# Mutational analysis of an antibody Fv against a HARE-type HTH protein

The target is an HTH HARE-type domain-containing protein from the Parcubacteria group.

Target sequence: MTKKLSFSDAAYEILRQTNEALSSVELVDIALLKGLIETKGKTPEATMWSVLYLEGQRNGTKSRFILIGKDKWALSEWGKETIQVEIEKYNKDTQEIQLKI

Starting Fv, numbered sequentially along each chain: VH: DVQLQESGPSLVKPSQTLSLTCSVTGDSVSWLLWSWIRKFPGNRLEYMGFVLHGDETDYNPSLKSRISITRDTSKNQYYLDLNSVTTEDTATYYCANNMLEYWGQGTLVTVSA VL: DIVLTQSPATLSVTPGNSVSLSCRASQSILFRLHWYQQKSHESPRLLIKYYKTLASGIPSRFSGSGSGTDFTLSINSVETEDFGMYFCQQSIELPPTFGGGTKLEIK

Predicted starting complex, target first:
């Protein structure tokens, strides 16, 4: 019997194991590849984004997720030092894309 | 990069509905979260609310009975309707993206008889 | 709602000098504090996200520090283009709230 996870629980497991910030697109892709979720809609990445955002806003300081870019998610449990490293990485990656354009 | 532009009337009479449009380029209003913020005379900023994927909304409790935020994904626009305005609703209105990183230029709406 | 109290309300400074602006939260917001600049006739501009990380394109003379309830924006060697309003904003819970602002003006 295969149990599927909620979108937020799948995202938590993926982030906990990869230990790096990921987009909702990446989270959905990995979750589907690993068989953790199933999708009924046409835009599962938008569903993932919304689910993670709403959980965060409903739980305040107890939220498992922190949005560090437009669509880049980190775990609160990583702690502020690790999360700041991921934010700086996101900023650097964004600057490199802009320079190439 | 995302660009946002507010449009709508600059003068609204008391008791009327204030209706504003935000036109978005560089991203789609079909996903993420899209916000309205206003700045009162005297520089006080107030977050008004957002619209999210699936048309889910969340509004500042101070505005809950009067505010509606909607979107039209085919035009890549989202809208603010604020009902029953008074002179206390005179402010500069901004639309902004999900991290409040990109803001429109703002539009001054004066509520006056 | 979480109240953010900014001080001072107005700060007069001669270009070249350094300043610090305070933002104090009514309860812990951990590190989820952001800073914005708004010059006359412009929209707000994100300066610092998550208490200390500069947004893209922001000069290194800006820096942020603090955590929990007490946060500081520092400007090292103020330039004439830096005059305007500065706001802090919390993102830990809805509704997001802003501080009352600090006006940075020429002395």
């Amino acid at each position: 019997m295969t149990k599927k996870l909620s979108f937020s629980d799948a995202a938590y497991e993926i982030l906990r194991q990869t230990n790096e910030a990921l987009s909702s697109v990446e989270l959905v892709d990995i979750a589907l590849l690993k068989g953790l979720i199933e999708t009924k809609g046409k835009t599962p990445e938008a569903t993932m984004w919304s689910v993670l955002y709403l959980e965060g806003q409903r739980n305040g300081t107890k939220s498992r997720f922190i949005l560090i870019g437009k669509d880049k998610w980190a775990l609160s449990e990583w702690g502020k030092e690790t999360i700041q490293v991921e934010i700086e990485k996101y900023n650097k990656d964004t600057q490199e894309i802009q320079l190439k354009i | 990069d995302v660009q946002l532009q507010e449009s709508g009337p600059s003068l609204v009479k008391p008791s009327q509905t204030l209706s504003l449009t935000c036109s978005v380029t560089g991203d789609s209003v079909s996903w993420l979260l899209w916000s309205w913020i206003r700045k009162f005379p005297g520089n006080r900023l107030e977050y008004m609310g957002f619209v999210l994927h699936g048309d889910e909304t969340d509004y500042n409790p101070s505005l809950k009975s009067r505010i509606s935020i909607t979107r039209d994904t085919s035009k890549n626009q989202y809208y603010l309707d604020l009902n029953s305005v008074t002179t206390e609703d005179t402010a500069t209105y901004y639309c902004a993206n999900n991290m409040l990183e990109y803001w429109g230029q703002g539009t001054l709406v004066t509520v006056s008889a | 709602d979480i109240v953010l109290t900014q001080s001072p309300a107005t700060l007069s400074v001669t270009p070249g000098n350094s300043v610090s602006l305070s933002c104090r939260a009514s309860q812990s917001i951990l590190f989820r504090l952001h800073w914005y600049q708004q010059k006359s006739h412009e929209s707000p501009r994100l300066l610092i996200k998550y208490y200390k990380t500069l947004a893209s394109g922001i000069p290194s003379r800006f820096s942020g520090s603090g955590s929990g309830t007490d946060f500081t924006l520092s400007i090292n060697s103020v330039e004439t283009e830096d005059f305007g309003m500065y706001f802090c904003q919390q993102s830990i819970e809805l509704p997001p709230t802003f501080g009352g602002g600090t006006k940075l003006e020429i002395k």

All structures and binding outcomes here come from computation rather than experiment.

## The light-chain loops and CDR-H1

The first trial applies VL Tyr50→Phe + VL Leu94→Asp to the starting design, the initial reference. Tyr50 lies against target Ile66, Leu67 and Ile87 and hydrogen-bonds to the Leu67 backbone, while Leu94 touches target Gln57. With this pair, predicted binding weakens sharply. No reliable complex emerges, so the cause is uncertain, but Phe lacks the hydroxyl for that bond and Asp puts a charge in place of a nonpolar contact.

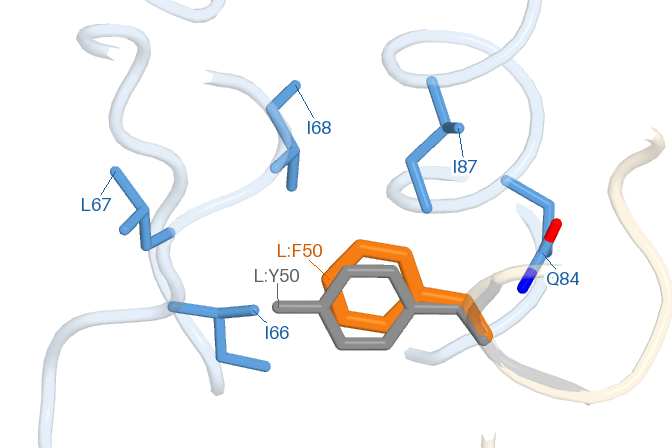
VL Tyr50→Phe laid onto the reference pose near target Ile66, Leu67 and Ile87, with the old side chain gray, the new one orange and target residues blue. Dashes in these pictures mark polar contacts in a single prediction; some don't hold up in repeat predictions, and the text doesn't count them.

Next comes VH Trp31→Met + VH Leu32→Gly + VH Leu33→Ala + VL Leu30→Glu. On the target, Trp31 contacts Ala46 and Asp71, Leu32 contacts Trp49 and Lys70, Leu33 contacts Trp49 and Tyr53, and Leu30 meets Thr61. With these mutations, the modelled binder appears to bind more tightly, and it becomes the reference. Met31 lies along target Glu45, Ala46 and Trp49, and Ala33 keeps both aromatic partners, while Gly32 and Glu30 make only glancing contact. VH Phe50 also gains target Leu54 and Gln57. A slimmer CDR-H1 may seat better against this helix, although no single mutation can be credited.

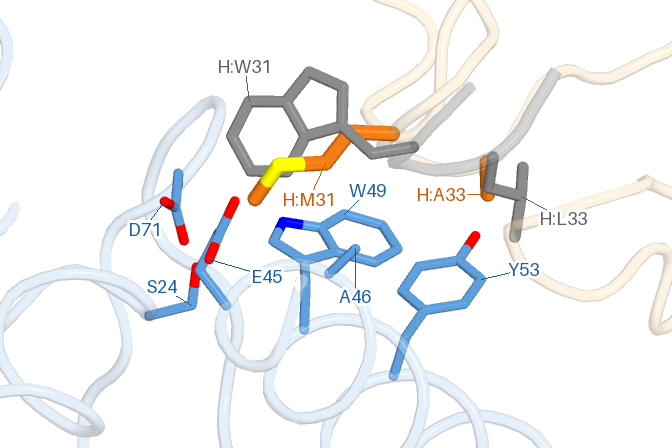
VH Trp31→Met and VH Leu33→Ala beside target Glu45, Ala46, Trp49 and Tyr53.

## CDR-L2 and the neighboring CDR-L1

In VL Lys52→Leu + VL Thr53→Lys, both original residues contact target Gln84, Thr53 through a hydrogen bond, and Thr53 also touches target Ile87. As far as predicted binding goes, the pair is strongly detrimental. Leu52 stays on Gln84, and Lys53 trades the hydrogen bond for a salt bridge with target Glu88. VH Met99 loses target Ile68, so the longer side chain may displace the binder, but the contacts do not fully explain so large a loss.

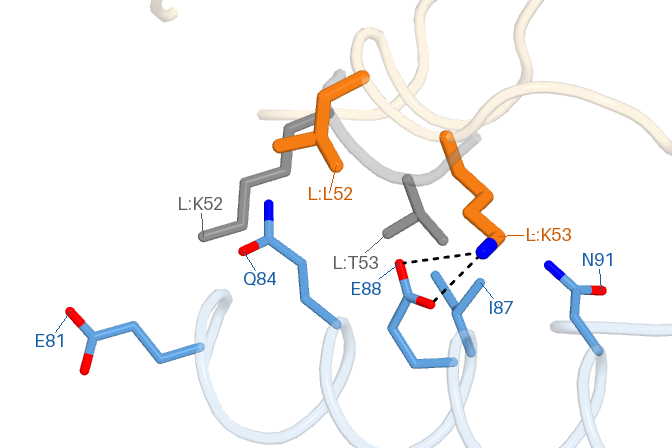
VL Lys52→Leu and VL Thr53→Lys near target Gln84, Ile87 and Glu88.

VL Tyr50→His + VL Leu54→Ala alters the tyrosine wedged between target Ile66, Leu67 and Ile87, and a leucine whose backbone hydrogen-bonds to target Asn91. Predicted binding under these mutations is severely impaired. Ala54 keeps the backbone bond, but His50 retains only Ile87, and the distant salt bridge from VH Glu56 to target Arg58 disappears. The shorter, more polar ring probably cannot span this hydrophobic site.

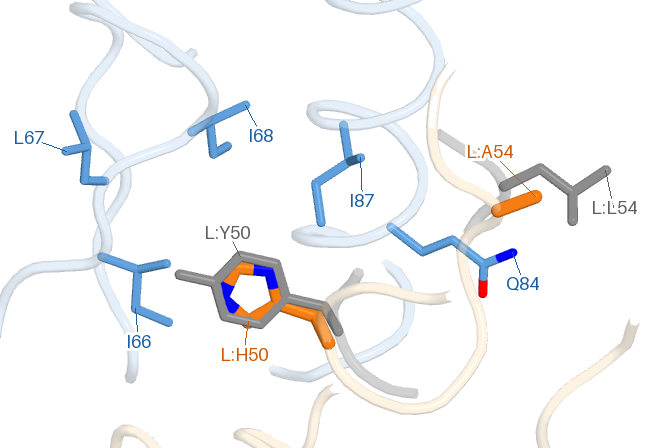
VL Tyr50→His and VL Leu54→Ala, shown with target Ile66, Leu67, Gln84 and Ile87.

The following trial is VH Asp58→Arg + VL Phe31→Asp. Asp58 forms a salt bridge with target Arg58, and Phe31 rests on target Ile66, Lys80 and Ile83. With both replaced, computed binding weakens greatly, and the binder cannot be placed with confidence. Either mutation could be responsible, since one sets arginine against arginine and the other brings a carboxylate to a largely hydrophobic patch.

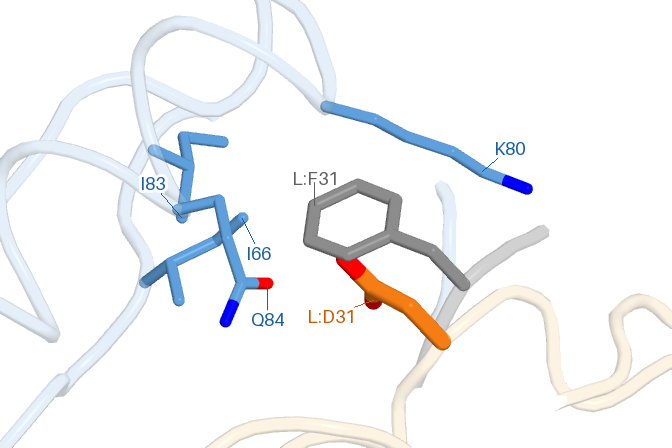
VL Phe31→Asp beside target Ile66, Lys80 and Ile83.

## The heavy-chain loops and their light-chain counterparts

VH Gly32→Pro + VL Glu30→His changes residues that only brush target Trp49 and Thr61, respectively. With this pair, the binder is predicted to bind far less tightly, and its position becomes uncertain. Such faint contacts do not account for the result. Proline restricts the backbone where glycine leaves it free, so it may distort CDR-H1.

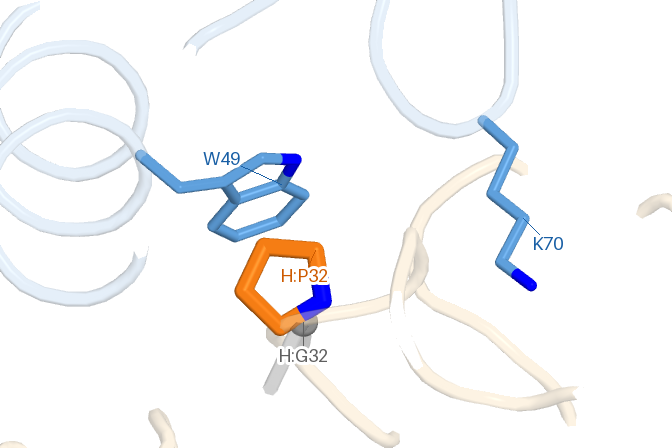
VH Gly32→Pro laid onto the reference pose near target Trp49 and Lys70.

The next combination is VH His53→Tyr + VH Asp58→Phe + VL Tyr51→Ile + VL Leu54→Met. His53 touches target Ala46, Asp58 pairs with target Arg58, Tyr51 contacts target Lys80 and Gln84, and the Leu54 backbone bonds to target Asn91. For predicted binding, the set is highly detrimental. No dependable structure results, and although Phe58 cannot form the salt bridge, the other mutations may contribute as much.

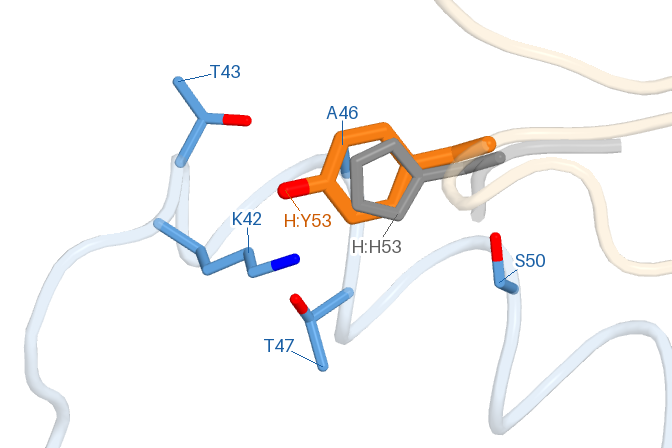
VH His53→Tyr near target Thr43, Ala46, Thr47 and Ser50.

VL Thr53→Val + VL Ile92→Val replaces the threonine that bonds to target Gln84 and the isoleucine that touches target Thr61. Modelled binding under this pair is essentially preserved, and the reference stays. Val53 contacts Gln84 and target Ile87, while Val92 shifts to target Gly60. Valine closely matches threonine in shape, which suggests that compactness matters more than the hydrogen bond at position 53.

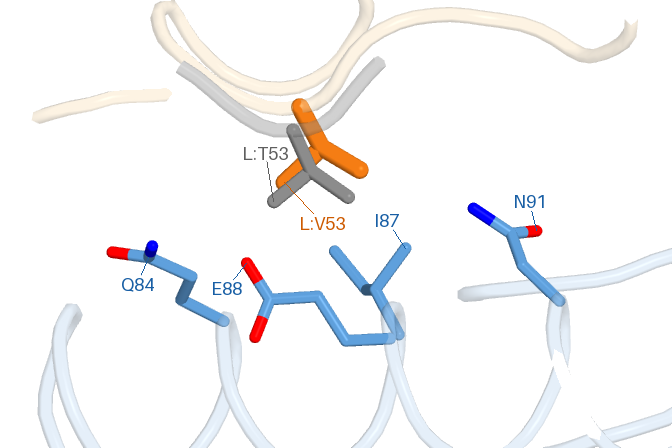
VL Thr53→Val beside target Gln84, Ile87, Glu88 and Asn91.

In VH Asp58→Tyr + VL Tyr51→Ala, the original residues engage target Arg58 and the target Lys80–Gln84 surface, respectively. With these mutations, predicted binding weakens. Neither replacement holds a stable contact, and VH Phe50 loses target Gln57. The likely cost is a salt bridge and an aromatic contact given up with nothing in return.

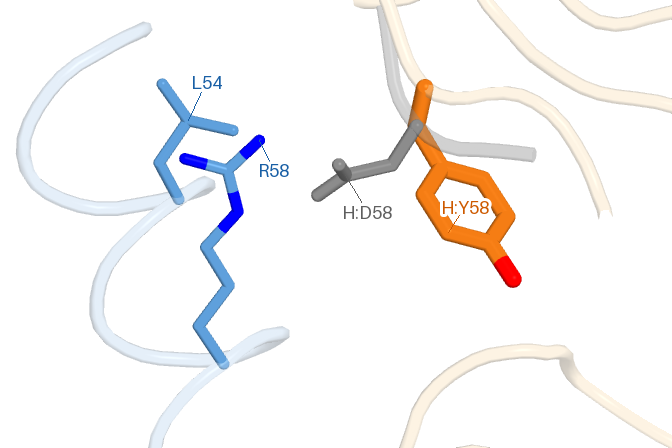
VH Asp58→Tyr near target Leu54 and Arg58.

VH Leu52→Thr + VL Glu30→Tyr changes a leucine lying on target Ser50 and Leu54 and a glutamate at the fringe of target Thr61. With this pair, the modelled binder appears to bind about as tightly, leaving the reference unchanged. Thr52 keeps both partners, Tyr30 remains marginal, and VH His53 gains a hydrogen bond to target Thr47. That bond may offset the smaller hydrophobic surface of threonine.

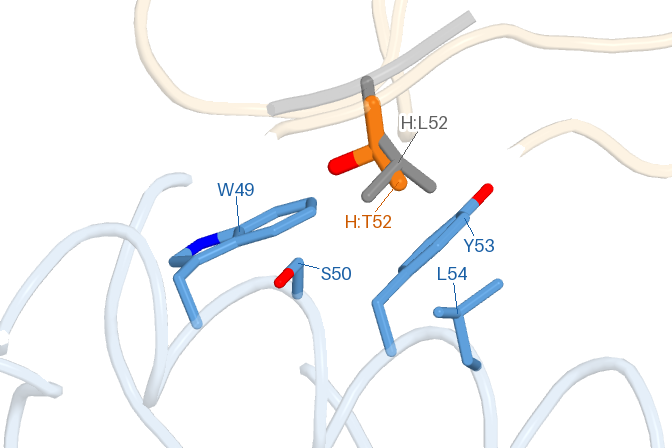
VH Leu52→Thr beside target Trp49, Ser50, Tyr53 and Leu54.

## The rim of the interface

VL Ser56→Val + VL Leu94→Tyr involves a serine with no lasting target contact and a leucine that now only grazes target Gln57. As far as predicted binding goes, the pair is beneficial, and it is carried forward as the reference. Val56 settles against target Asn91, and Tyr94 makes fuller contact with Gln57. Both probably enlarge the buried area, since even polar side chains offer surface for packing.

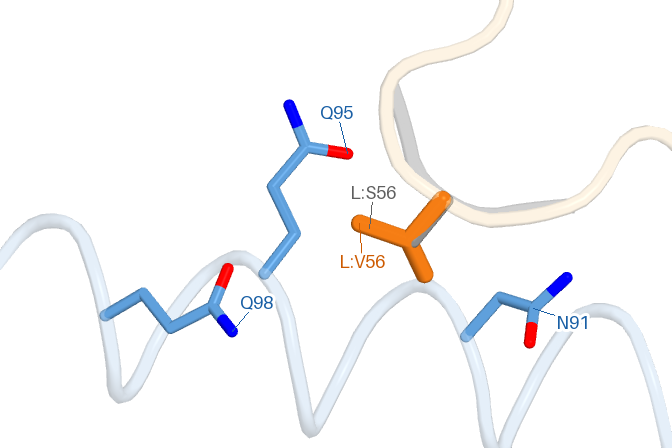
VL Ser56→Val near target Asn91, Gln95 and Gln98.

Next is VH Asp27→Ile + VL Ile92→Phe. Asp27 forms a salt bridge with target Lys70, and Ile92 touches target Thr61. Computed binding under these mutations is impaired. Ile27 still touches Lys70 but cannot balance its charge, and Phe92 finds no partner beyond Thr61. The missing salt bridge is the most plausible cause.

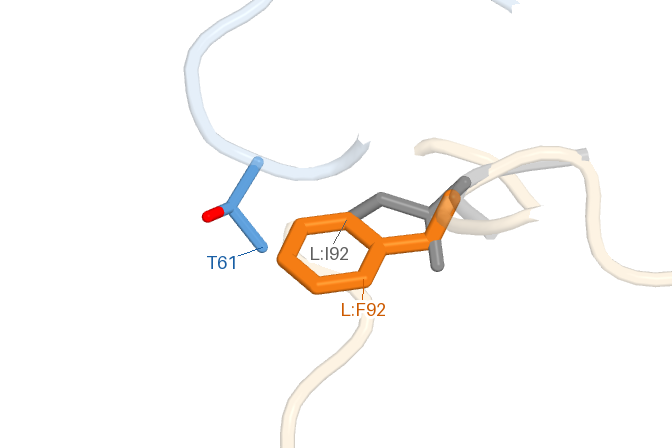
VL Ile92→Phe beside target Thr61.

VH Asp27→Asn + VH Glu56→Asp + VH Thr57→Asp + VL Tyr51→Arg follows. On the target, Asp27 pairs with Lys70, Glu56 pairs with Arg58 and touches Leu54, Thr57 skims Arg58, and Tyr51 rests on Lys80. With this set, predicted binding weakens. Asn27 makes a hydrogen bond in place of the salt bridge, the shorter Asp56 loses contact, and Asp57 stays marginal. Arg51 pairs with target Glu81 but sits near the like-charged Lys80. That new pair, and another between VH Asp55 and Arg58, apparently do not make up for the losses.

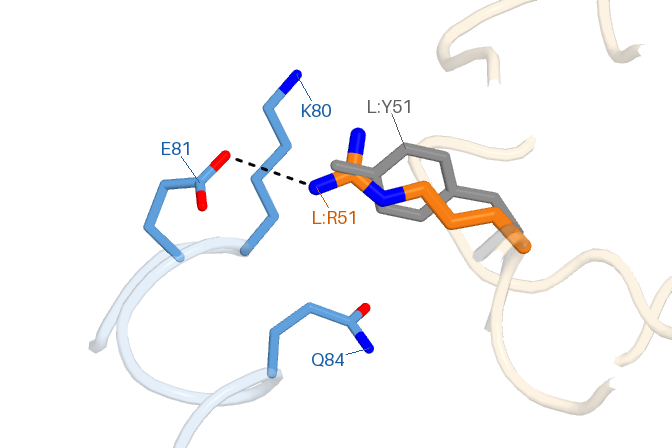
VL Tyr51→Arg near target Lys80, Glu81 and Gln84.

## The hydrophobic center and its flanks

VH Asp58→Gly + VH Asn98→Val + VL Tyr50→Arg + VL Tyr51→Val spans the interface. Asp58 pairs with target Arg58, Asn98 contacts target Trp49 and Tyr53, Tyr50 occupies the site by target Ile66 and Ile87, and Tyr51 meets target Lys80. With these mutations, the binder is predicted to bind much less tightly. No credible arrangement is found, though a charge among the isoleucines and the loss of a salt bridge are both plausible causes.

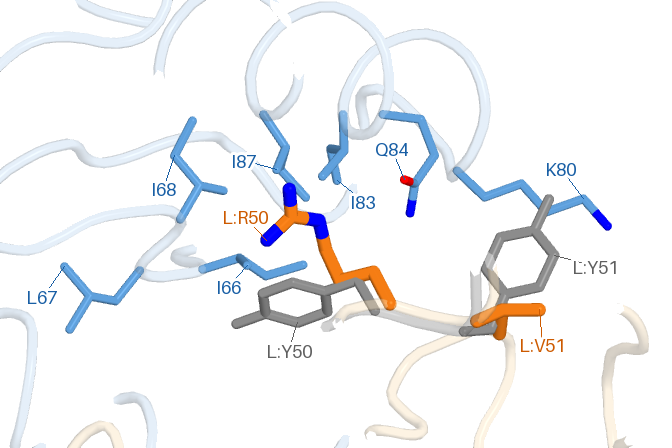
VL Tyr50→Arg and VL Tyr51→Val laid onto the reference pose near target Ile66, Leu67, Lys80 and Ile87.

VL Tyr50→Leu + VL Tyr94→Ile replaces the tyrosine that bonds to the target Leu67 backbone and the one lying on target Gln57. For predicted binding, the pair is detrimental. Ile94 keeps Gln57, and Leu50 keeps target Ile87 but loses both target Ile66 and the bond to Leu67. Hydrophobicity alone seems insufficient at position 50, where tyrosine also supplies reach and a hydroxyl.

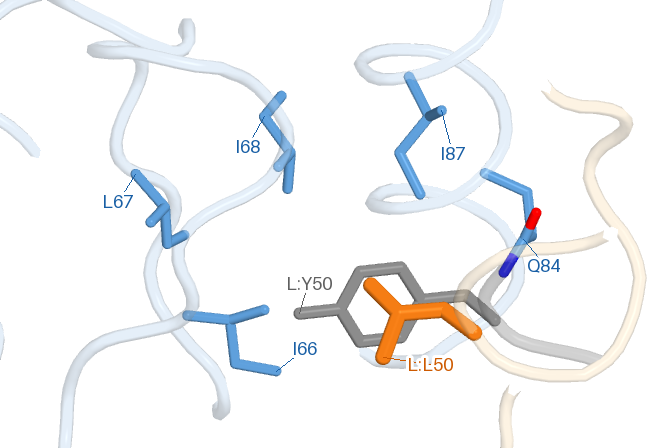
VL Tyr50→Leu among target Ile66, Leu67, Gln84 and Ile87.

In VH Asp27→Val + VL Val56→Asp, the original residues pair with target Lys70 and lie against target Asn91, respectively. Modelled binding under these mutations is greatly impaired. Val27 has no stable partner, Asp56 only skims Asn91 and its neighbors, and VL Lys49 loses target Ile87. Loosening both sites at once may explain the size of the effect.

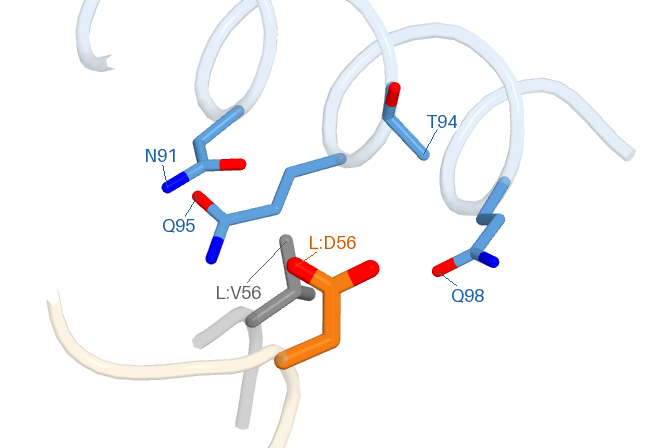
VL Val56→Asp near target Asn91, Thr94, Gln95 and Gln98.

VH Leu52→Ile + VH Asn98→Ala alters the contacts with target Ser50 and Leu54 and with target Trp49 and Tyr53, respectively. With this pair, predicted binding improves, and the variant becomes the reference. Ile52 now touches Trp49 and Tyr53 as well as its former partners, and Ala98 keeps both rings. VL Tyr50 also gains target Ile68. Isoleucine's branching may fit the helix better, while alanine probably spares the cost of burying an amide.

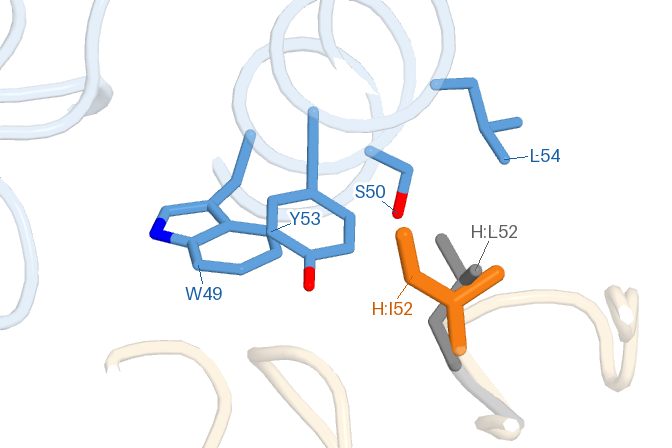
VH Leu52→Ile against target Trp49, Ser50, Tyr53 and Leu54.

VH Phe50→Ser + VL Ile92→Ser replaces a ring covering target Tyr53, Leu54 and Gln57 and the side chain on target Thr61. With these mutations, the modelled binder appears to bind less tightly. Both serines make only faint contact, VH Ile52 loses target Trp49, and VL Lys49 loses its hydrogen bond to target Asn91. Small polar residues probably leave these surfaces underfilled.

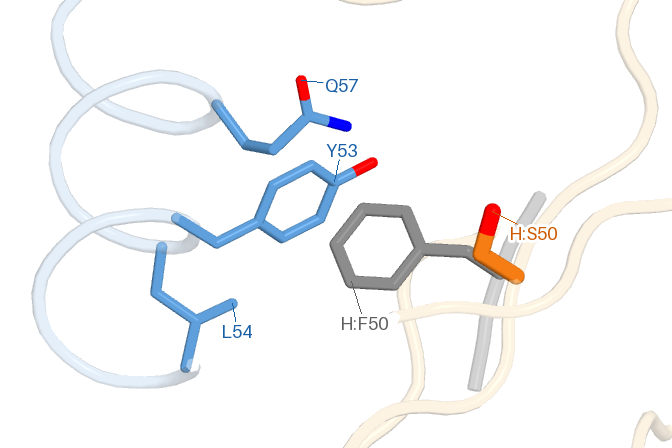
VH Phe50→Ser near target Tyr53, Leu54 and Gln57.

## What the target asks of a binder

The best design overall carries VH Trp31→Met + Leu32→Gly + Leu33→Ala + Leu52→Ile + Asn98→Ala and VL Leu30→Glu + Ser56→Val + Leu94→Tyr. It is predicted to bind far better than the starting Fv, with a confidently modelled interface.

Final sequences: VH: DVQLQESGPSLVKPSQTLSLTCSVTGDSVSMGAWSWIRKFPGNRLEYMGFVIHGDETDYNPSLKSRISITRDTSKNQYYLDLNSVTTEDTATYYCANAMLEYWGQGTLVTVSA VL: DIVLTQSPATLSVTPGNSVSLSCRASQSIEFRLHWYQQKSHESPRLLIKYYKTLAVGIPSRFSGSGSGTDFTLSINSVETEDFGMYFCQQSIEYPPTFGGGTKLEIK

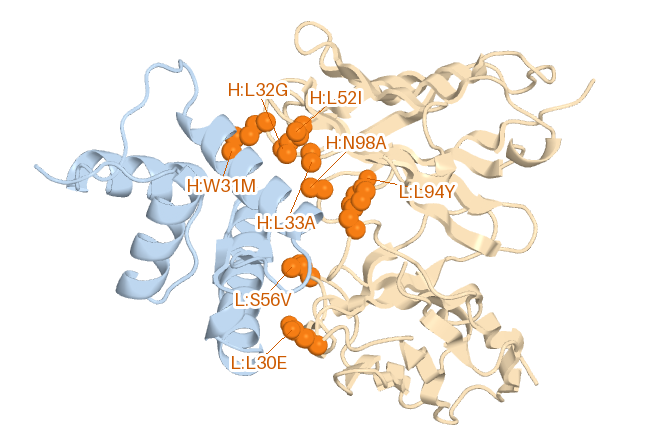
The final complex, with the target pale blue, the binder pale orange and side chains that differ from the start shown as orange spheres.

Because mutations were always combined, preferences at single positions remain inferences. On the target helix bearing Trp49, Tyr53 and Leu54, the predictions favor closely fitted nonpolar side chains from VH: Met31, Phe50 and Ile52, alongside the small Gly32, Ala33 and Ala98. At the target's second hydrophobic patch, formed by Ile66, Leu67, Ile68, Ile83 and Ile87, they favor VH Met99, an aromatic ring at VL 31 and tyrosine at VL 50, where every variant with a replacement fares worse.

Around these patches, the predictions favor acidic residues at VH 27 for target Lys70 and at VH 56 and 58 for target Arg58. VL Tyr51, Val56 and Tyr94 add contact with target Lys80, Asn91 and Gln57, respectively, while VL 53 and 92 tolerate valine. The predictions disfavor charges in the hydrophobic patches, proline at VH 32, small polar residues in place of well-seated nonpolar ones, and new salt bridges made at the expense of existing contacts.